# Substitutions in an antibody Fv against an AlpA-family regulator

The target's only tyrosine sat on an arginine-rich helix, with a pair of acidic residues about a turn further on. This helix formed the core of the binding site on an AlpA-family transcriptional regulator from Rhodanobacteraceae. All structures and outcomes here were predicted, not measured, and real binding may differ.

Target sequence: MQSAPARQPLQWLRLPDLITRRRRSRSATYRDIEDGLFPPPVRLGANSSVWPEFEVDAIDRARLAGASDDDIRALVAQQVQNRKAAA

Starting Fv: VH: EVQLVESGGGVVQPGRSLRLSCAASGFTVYDFSMHWVRQAPGKGPEWVAVILSGGTFKHSADSVKGRFTISRDNSFNTLYLQMNSLGPEDTAVYYCARGGGSDDDDDDEPESYFWGQGTLVTVSS VL: QSVLTQPPSVSGAPGQRVTISCTGSSSIILGDTLVHWYQQLPGRAPKLLIFDDDKRASGVPDRFSGSKSGTSASLAITGLQTEDEAYYYCQSYDYSRSVSVFGGGTKVTVL

Here is the predicted structure of the unmutated complex.
């Protein structure tokens, strides 16, 4: 088995959802991505960029637990790598 | 006032090493992603390396990977680029640049895209 | 080689409008990242002109504007003046390599 199958449907978040939930602007969100503090979007189509909710949840839980920026960068790098394995 | 002053450029022979410095004032280098960008004569800028804000993560361009190392010294508020195994293709003006910061505030006019004046590196026999 | 494509030159008479396009390769979707523009006067370092797609840096006249449509970004200069003769570069981010990338530059010539 290439990876564990999803136990429930993936939930996707769009940028307006992220801005509301994370209380960071569009510009700040993309700067976080460039700084390695947030994962890049997944494209579902030419005009549809989304983020898996479980990745955003994991970052939120790590921050709540007191993770440093480098801890978050390591988590994000793992999340991006996991996307490649899931393909 | 934000300032970035590069130094350490010069003429070197192929295969040699050079260390560039970037003295920063008006902000703390640790709080920002700091970059080296170079520009060969008659060409556009080429990103070289970054050291990310508030931590130890860094990357470099494939063209310099394994040869160039970015670092910073927070005590002297200074960014460095160690350049090894230099070749003629590395001839350029080298700029340091301030990128994004580690704070959570949104910034409508980010000083994060501020460039120094550059230092010239010439690699020739 | 540049990952972002710009026309090598554009020209206009004083008072005219010129535009400069910036398009990414297949690995760089400009709609998913921030685009910045720099002006480089002869013999000078590049200076930030437009950041975050369409915001003017401090001190930049409102005749400079940035925009994005689909996967392409554009810099417009209206009311072209002789001091606008310079090289202009777009900059963005390549997620596939986790690196900053620049366009090859556009020389603006004022006729």
């Amino acid at each position: 088995m290439q990876s564990a199958p999803a136990r429930q449907p993936l939930q996707w978040l769009r940028l307006p959802d992220l801005i509301t939930r994370r209380r960071r602007s569009r510009s700040a969100t993309y700067r976080d991505i460039e700084d390695g503090l947030f994962p890049p979007p997944v494209r579902l189509g030419a005009n549809s960029s989304v983020w898996p909710e479980f990745e955003v949840d994991a970052i939120d839980r790590a921050r709540l637990a007191g993770a440093s920026d480098d801890d978050i960068r390591a988590l994000v790098a793992q999340q991006v790598q996991n996307r490649k394995a899931a393909a | 006032e934000v300032q970035l002053v590069e130094s350490g450029g010069g003429v070197v022979q192929p295969g040699r090493s050079l260390r560039l410095s970037c003295a920063a004032s008006g902000f703390t280098v640790y709080d920002f992603s700091m970059h080296w960008v170079r520009q060969a004569p008659g060409k556009g800028p080429e990103w070289v390396a970054v050291i990310l804000s508030g931590g130890t993560f860094k990357h470099s361009a494939d063209s310099v990977k394994g040869r160039f190392t970015i670092s910073r010294d927070n005590s002297f508020n200074t960014l460095y680029l160690q350049m090894n195994s230099l070749g003629p293709e590395d001839t350029a003006v080298y700029y340091c640049a301030r990128g994004g910061g580690s704070d959570d505030d949104d910034d409508d006019e980010p000083e994060s895209y501020f460039w120094g004046q550059g230092t010239l590196v010439t690699v020739s026999s | 080689q540049s990952v972002l494509t710009q026309p090598p030159s554009v020209s206009g008479a004083p008072g005219q409008r010129v535009t400069i396009s910036c398009t990414g390769s297949s690995s760089i979707i400009l709609g998913d990242t921030l685009v910045h523009w720099y002006q480089q006067l002869p013999g000078r370092a590049p200076k930030l002109l437009i950041f975050d797609d369409d915001k003017r840096a401090s001190g930049v006249p409102d005749r400079f504007s940035g925009s994005k449509s689909g996967t392409s970004a554009s810099l417009a200069i209206t009311g072209l003046q002789t001091e606008d003769e310079a090289y202009y570069y777009c900059q963005s981010y390549d997620y596939s390599r986790s690196v900053s990338v620049f366009g090859g530059g556009t020389k603006v010539t004022v006729l």

Numbering ran sequentially along each chain, not by an antibody scheme. Binder residues are labelled heavy or light. Each mutant was built on and compared with the reference, the best design up to that point.

## Heavy Phe57Val + light Thr33Ile + light Tyr93Phe

Heavy Phe57 (CDR-H2) lay against target Asp70, Arg73 and Ala74. Light Thr33 (CDR-L1) grazed target Arg26, Tyr30 and Glu34, and light Tyr93 (CDR-L3) rested on Glu34. The mutant's predicted binding paralleled the reference, and it was not kept. The valine reached only Arg73, the isoleucine brushed Tyr30, and the new phenylalanine still met Glu34. The reduced packing was apparently tolerable in this combination.

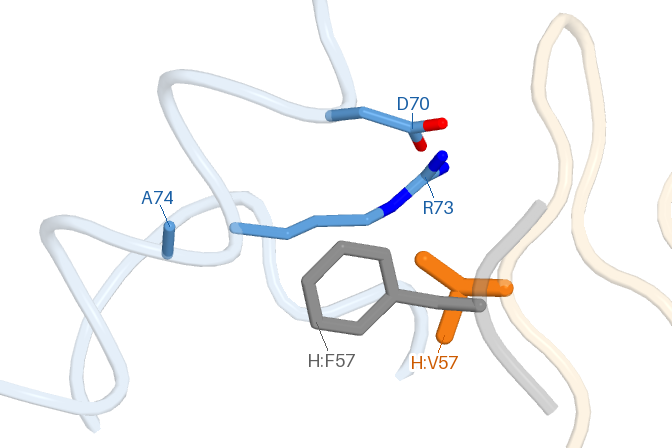
Heavy Phe57Val beside target Asp70, Arg73 and Ala74, with the old side chain gray, the new one orange and target residues blue. These views use one predicted model apiece and draw its polar contacts as dashes; only those that persist from model to model count as bonds in the text.

## Light Tyr95Asp

Light Tyr95 (CDR-L3) covered target Ile33 and Pro40. With aspartate there, binding would probably be severely compromised. No reliable complex emerged. A short, charged side chain was presumably a poor substitute for a ring on this nonpolar patch.

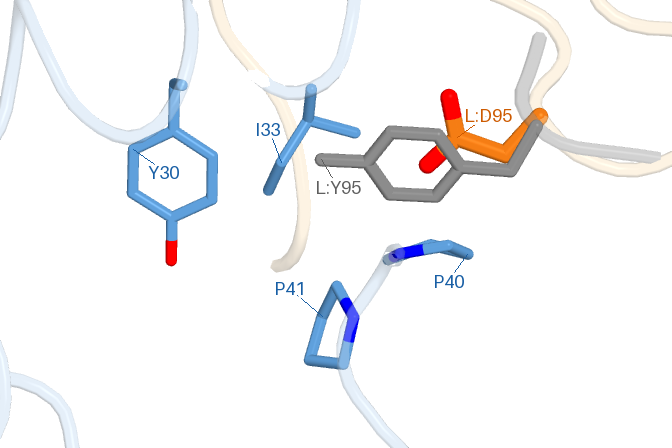
Light Tyr95Asp laid onto the reference pose, near target Tyr30, Ile33, Pro40 and Pro41.

## Heavy Ser33Tyr + Thr56His + Gly101His

Heavy Ser33 (CDR-H1) hydrogen-bonded to target Asp35, which heavy Gly101 (CDR-H3) skimmed. Heavy Thr56 (CDR-H2) bonded to target Asp70 through backbone and side chain. Together, the substitutions were a large predicted setback. The Fv could not be placed with confidence. Rings may have crowded these small residues' sites, though none was tested alone.

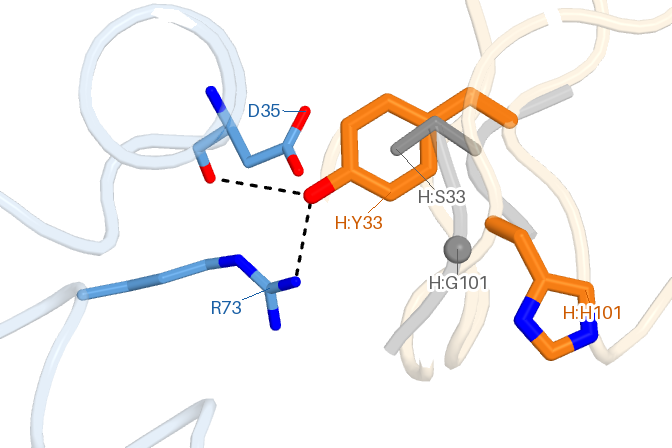
Heavy Ser33Tyr + Gly101His with target Asp35 and Arg73.

## Heavy Phe57Pro

This substitution removed the heavy-chain ring lying on target Asp70, Arg73 and Ala74. The modelled hold was far looser, with no trustworthy pose. Since valine had been tolerated, the likelier cause was proline's constraint on the CDR-H2 backbone.

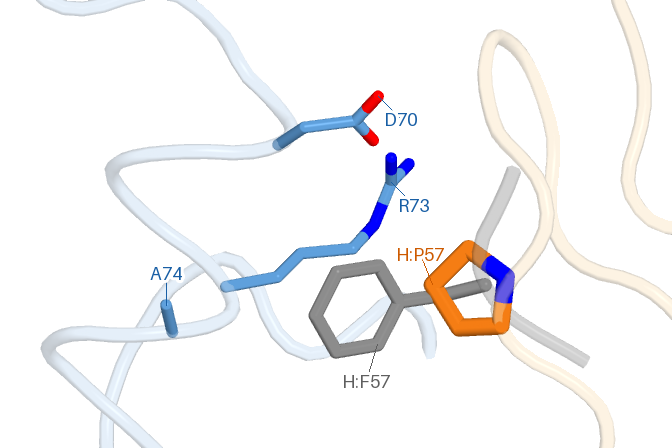
Heavy Phe57Pro with target Asp70, Arg73 and Ala74.

## Light Leu34Lys

Light Leu34 (CDR-L1) nestled against target Ser27 and Tyr30. The lysine mutant greatly underperformed the reference in predicted binding. Its placement was uncertain. Trading a hydrophobic contact for a positive charge near target Arg26 and Arg31 was probably costly.

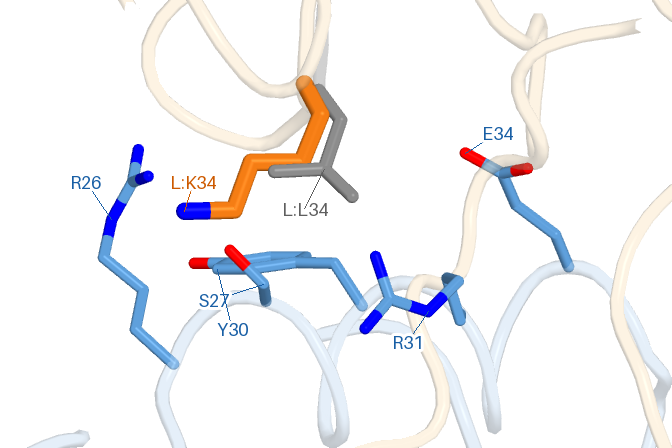
Light Leu34Lys laid onto the reference pose, among target Arg26, Ser27, Tyr30, Arg31 and Glu34.

## Heavy Thr56Asp + heavy Gly101Thr + light Tyr93Phe

Heavy Thr56 bonded to target Asp70, heavy Gly101 skimmed target Asp35, and light Tyr93 rested on target Glu34. With these substitutions, binding would probably be improved, and the mutant became the reference.

Heavy Asp56 kept the backbone bond but brought like charges together at Asp70. Heavy Thr101 grazed target Arg31, light Phe93 stayed on Glu34, and heavy Ser102 gained a backbone hydrogen bond to target Arg24. A better-seated CDR-H3 may have helped, but no single substitution could be credited.

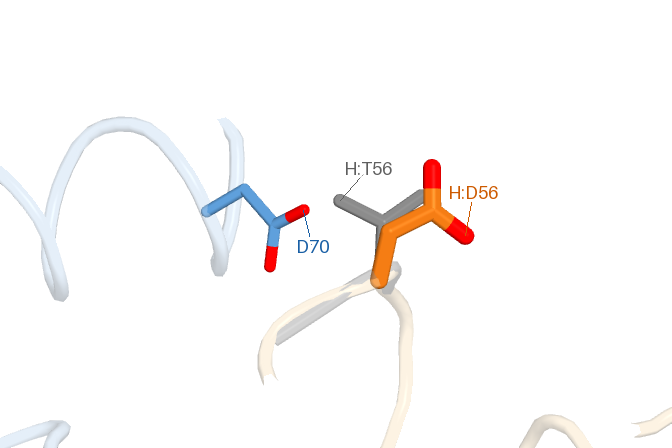
Heavy Thr56Asp beside target Asp70.

## Heavy Phe57Asn + heavy Pro110Glu + light Leu34Ile

Heavy Phe57 leaned on the target helix bearing Arg73, and light Leu34 on target Ser27 and Tyr30. Heavy Pro110 (CDR-H3) had no lasting contact. The combination was a major setback for computed binding and gave no dependable pose. Disturbed packing on both chains, or a changed CDR-H3 shape, could have been responsible.

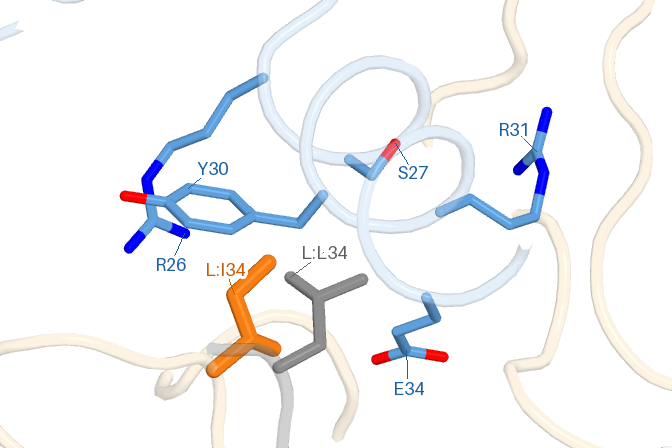
Light Leu34Ile among target Arg26, Ser27, Tyr30, Arg31 and Glu34.

## Light Ile28Ala + Leu34Asn + Asp52His

Light Ile28 (CDR-L1) made no steady contact. Light Leu34 touched target Ser27 and Tyr30, while light Asp52 (CDR-L2) hydrogen-bonded to Ser27 and formed a salt bridge with target Arg31. The predicted grip was much looser. No convincing complex formed, plausibly because a hydrophobic contact and a charge pair were removed together.

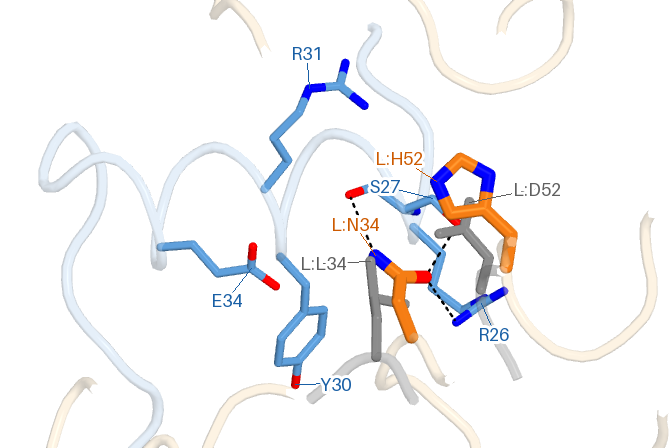
Light Leu34Asn + Asp52His with target Arg26, Ser27, Tyr30, Arg31 and Glu34.

## Heavy Ser33Asn + heavy Pro110Lys + light Thr33Lys

Heavy Ser33 bonded to target Asp35, heavy Pro110 stood clear, and light Thr33 brushed target Arg26 and Tyr30. Predicted binding fell far below the reference, and the pose was unresolved. Losing the serine's hydroxyl or adding lysines against a basic surface could each have contributed.

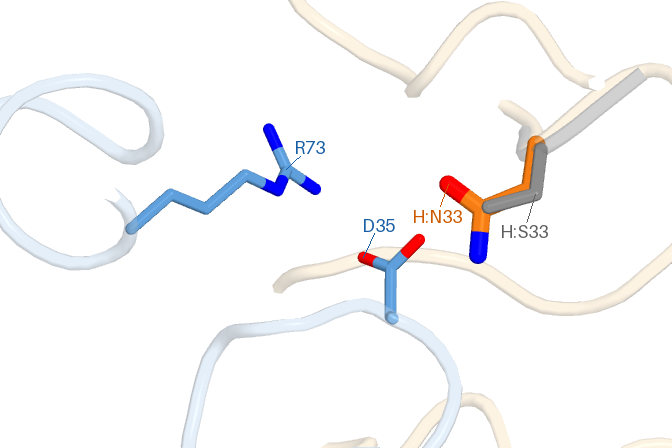
Heavy Ser33Asn laid onto the reference pose, near target Asp35 and Arg73.

## Heavy Phe57Leu + heavy Pro110Arg + light Phe93Val

Heavy Phe57 lay on target Asp70, Arg73 and Ala74, light Phe93 lay on target Glu34, and heavy Pro110 lacked a partner. With all three replaced, binding would probably be badly compromised. No credible pose was available to explain it. Every mutant at heavy Pro110 had fared poorly, but always alongside other substitutions.

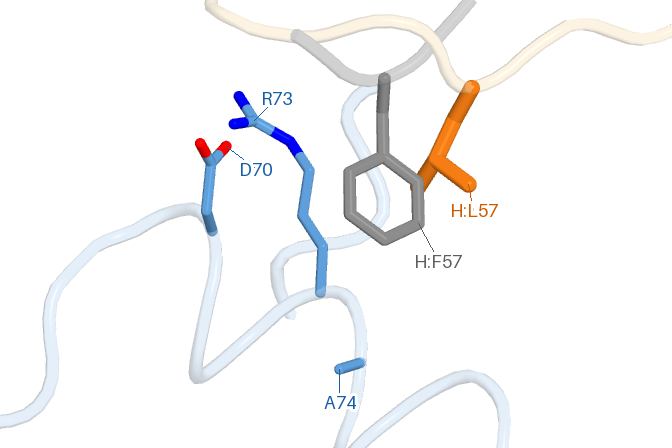
Heavy Phe57Leu with target Asp70, Arg73 and Ala74.

## Light Ser100Trp

Light Ser100 (CDR-L3) had no consistent contact with the target. Tryptophan was a predicted improvement, and this mutant became the reference. The indole lay against target Glu34 and hydrogen-bonded to it, while light Phe93 took over the contact with target Ile33 from light Tyr95. Tryptophan probably suited the spot because it could both reach across the gap and offer a ring NH to the carboxylate.

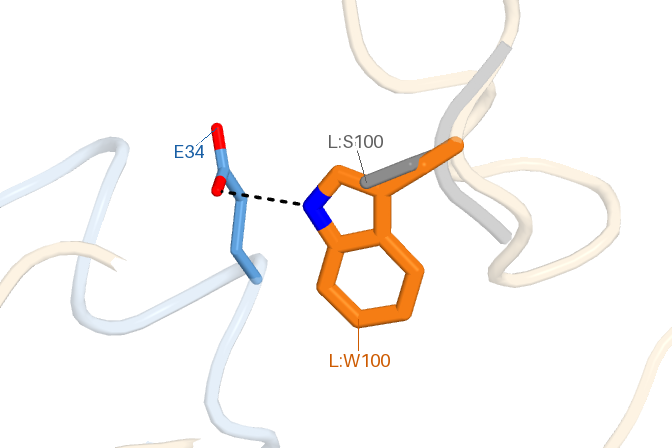
Light Ser100Trp beside target Glu34.

## Heavy Ser33Asp + heavy Leu52Phe + light Thr33Glu

Heavy Ser33 bonded to target Asp35, heavy Leu52 (CDR-H2) sat against target Asp35 and Arg73, and light Thr33 grazed target Arg26 and Tyr30. The computed hold was far looser, without a reliable placement. Repulsion from Asp35 and crowding by the phenylalanine were both possible causes.

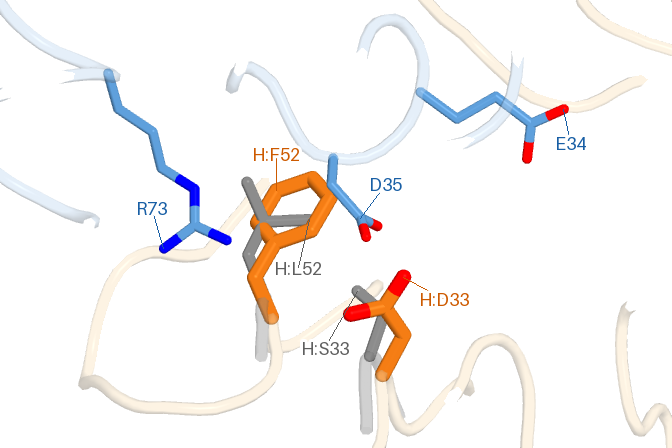
Heavy Leu52Phe + Ser33Asp laid onto the reference pose, near target Glu34, Asp35 and Arg73.

## Heavy Ser53Tyr

Heavy Ser53 (CDR-H2) hydrogen-bonded to target Arg73 through backbone and side chain. The mutant roughly matched the reference in predicted binding and was not kept. Tyrosine retained the backbone bond and added packing on target Asp35 and Leu37. That gain was perhaps offset by the loss of the side-chain bond, heavy Ser102's bond to target Arg24 and light Phe93's contact with target Ile33.

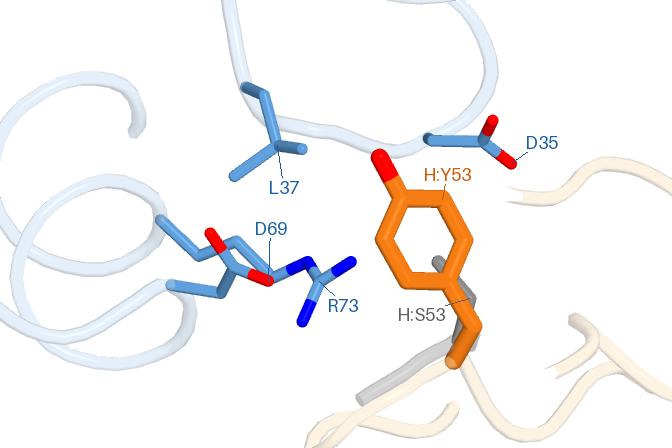
Heavy Ser53Tyr with target Asp35, Leu37, Asp69 and Arg73.

## Light Leu34Phe

Light Leu34 rested on target Ser27 and Tyr30. With phenylalanine there, binding would probably be compromised. The ring kept both contacts and reached target Arg26, but light Phe93 left target Ile33. Hydrophobicity alone seemed insufficient, and the extra bulk may have shifted the fit.

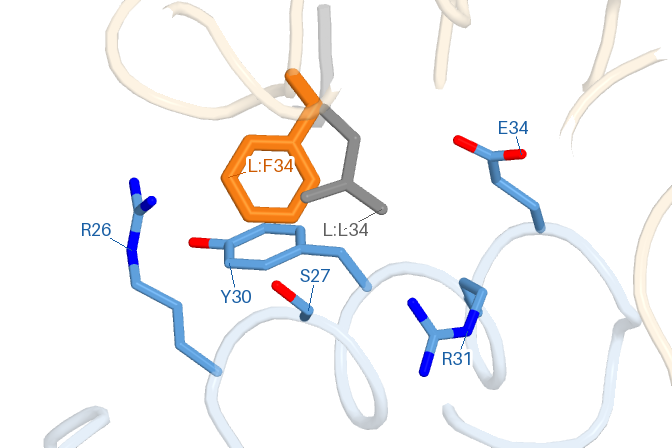
Light Leu34Phe among target Arg26, Ser27, Tyr30, Arg31 and Glu34.

## Light Leu34Lys, with light Trp100 present

Lysine again replaced the leucine on target Ser27 and Tyr30, now in the updated reference. It was a large predicted setback. The lysine lay against Tyr30 and target Arg26, close to the latter's positive charge. Light Trp100 lost its hydrogen bond and light Phe93 left target Ile33. New contacts from light Asp32 to Tyr30, and from light Tyr95 to Tyr30 and Ile33, apparently did not make up for the repulsion and rearrangement.

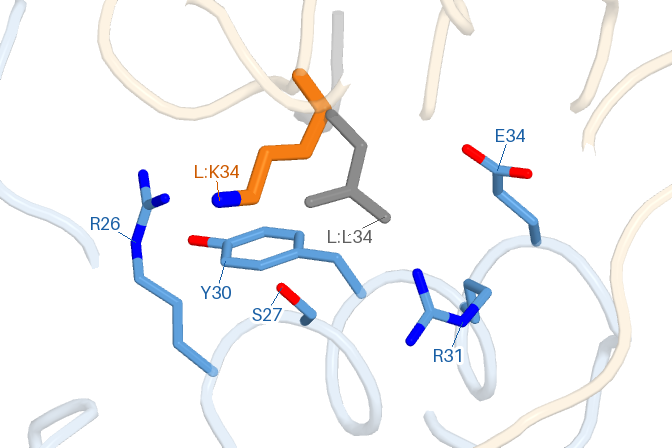
Light Leu34Lys with target Arg26, Ser27, Tyr30, Arg31 and Glu34.

## Heavy Ser102Lys + heavy Asp103Glu + light Phe93Arg

In CDR-H3, heavy Ser102 made a backbone bond to target Arg24, and heavy Asp103 skimmed target Arg24 and Arg31. Light Phe93 covered target Ile33 and Glu34. The modelled hold was much looser.

Heavy Lys102 kept the backbone bond and added a salt bridge to target Asp69, while heavy Glu103 made a backbone bond to Arg31. Light Arg93 bonded to the backbone of Ile33 and Glu34 but packed only on Glu34, and light Tyr95 left target Pro41. The lost nonpolar packing may have outweighed the polar gains.

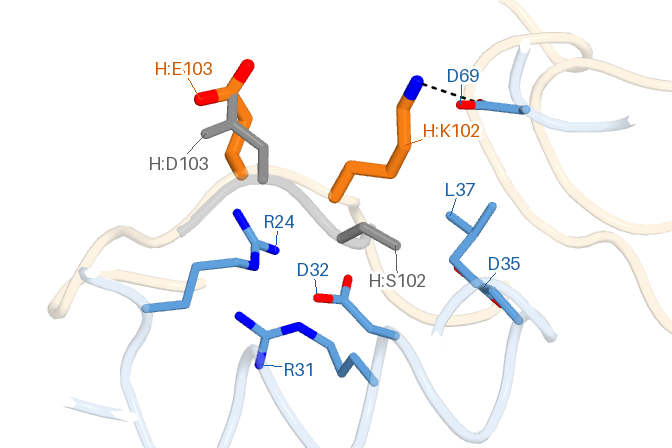
Heavy Ser102Lys + Asp103Glu with target Arg24, Arg31, Asp32, Asp35, Leu37 and Asp69.

## Light Phe93Tyr

Light Phe93 lay on target Ile33 and Glu34. Predicted binding with tyrosine paralleled the reference, which stayed unchanged. Both contacts survived, suggesting that the hydroxyl mattered little and that the earlier gain with light Tyr93Phe had come from its heavy-chain companions.

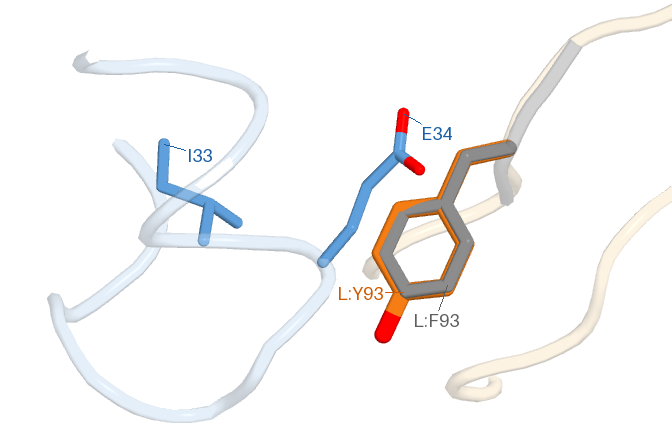
Light Phe93Tyr against target Ile33 and Glu34.

## Heavy Ser33Asp + heavy Asp103Glu + light Gly31Arg

Heavy Ser33 bonded to target Asp35, heavy Asp103 grazed target Arg24 and Arg31, and light Gly31 (CDR-L1) brushed target Arg26 and Tyr30. With these substitutions, binding would probably be weakened. The Fv adopted a different pose, in which neither new acid held a steady contact. The new arginine made a backbone bond to target Ser25 but sat near target Arg31. Mismatched charges may have disfavored the original pose.

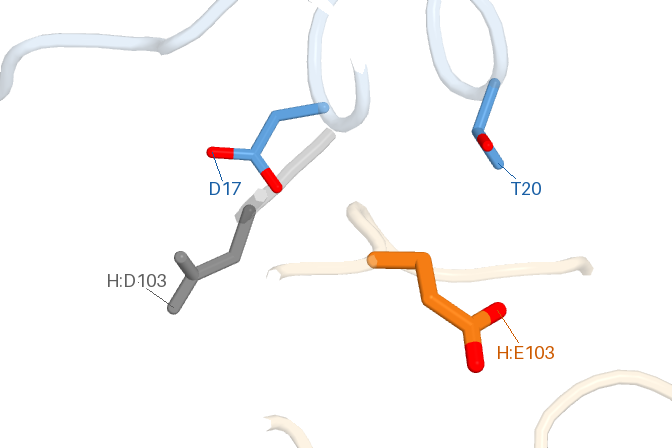
Heavy Asp103Glu with target Asp17 and Thr20, the reference binder laid onto the mutant's pose.

## Final design

The best design carried heavy Thr56Asp + heavy Gly101Thr + light Tyr93Phe + light Ser100Trp. It was predicted to bind far better than the starting Fv, with a confidently modelled interface.

Final Fv: VH: EVQLVESGGGVVQPGRSLRLSCAASGFTVYDFSMHWVRQAPGKGPEWVAVILSGGDFKHSADSVKGRFTISRDNSFNTLYLQMNSLGPEDTAVYYCARGGTSDDDDDDEPESYFWGQGTLVTVSS VL: QSVLTQPPSVSGAPGQRVTISCTGSSSIILGDTLVHWYQQLPGRAPKLLIFDDDKRASGVPDRFSGSKSGTSASLAITGLQTEDEAYYYCQSFDYSRSVWVFGGGTKVTVL

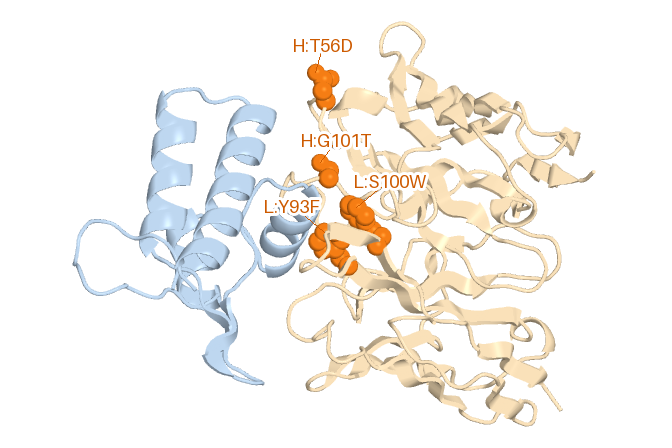
The final complex, with the target pale blue, the binder pale orange and side chains that differ from the start as orange spheres.

## What the predictions favored

The predictions favored aromatic CDR-L3 side chains over target Ile33, Glu34, Pro40 and Pro41: phenylalanine or tyrosine at light 93, tyrosine at light 95, and tryptophan at light 100, the only gain isolated to one substitution. Against target Ser27 and Tyr30, light Leu34 did better than bulkier phenylalanine or charged lysine.

Acids met the target's arginines, with light Asp32, Asp52 and Asp53 pairing with Arg43, Arg31 and Arg26, respectively, and heavy Asp104 lying against Arg24. Heavy Thr101 and Ser102 added backbone bonds to target Arg31 and Arg24.

Around target Asp35, Asp70 and Arg73, the favored arrangement combined a small hydrogen-bond donor at heavy 33, packing from heavy Leu52 and Phe57, and backbone bonds from heavy 53 and 56. Every mutant that replaced heavy Ser33 fared worse, though none changed it alone.

The predictions argued against proline at heavy 57, charged residues in place of hydrophobic contacts, and added positive charge near target Arg26 and Arg31. Extra contacts were no guarantee of better predicted binding when existing ones were disturbed.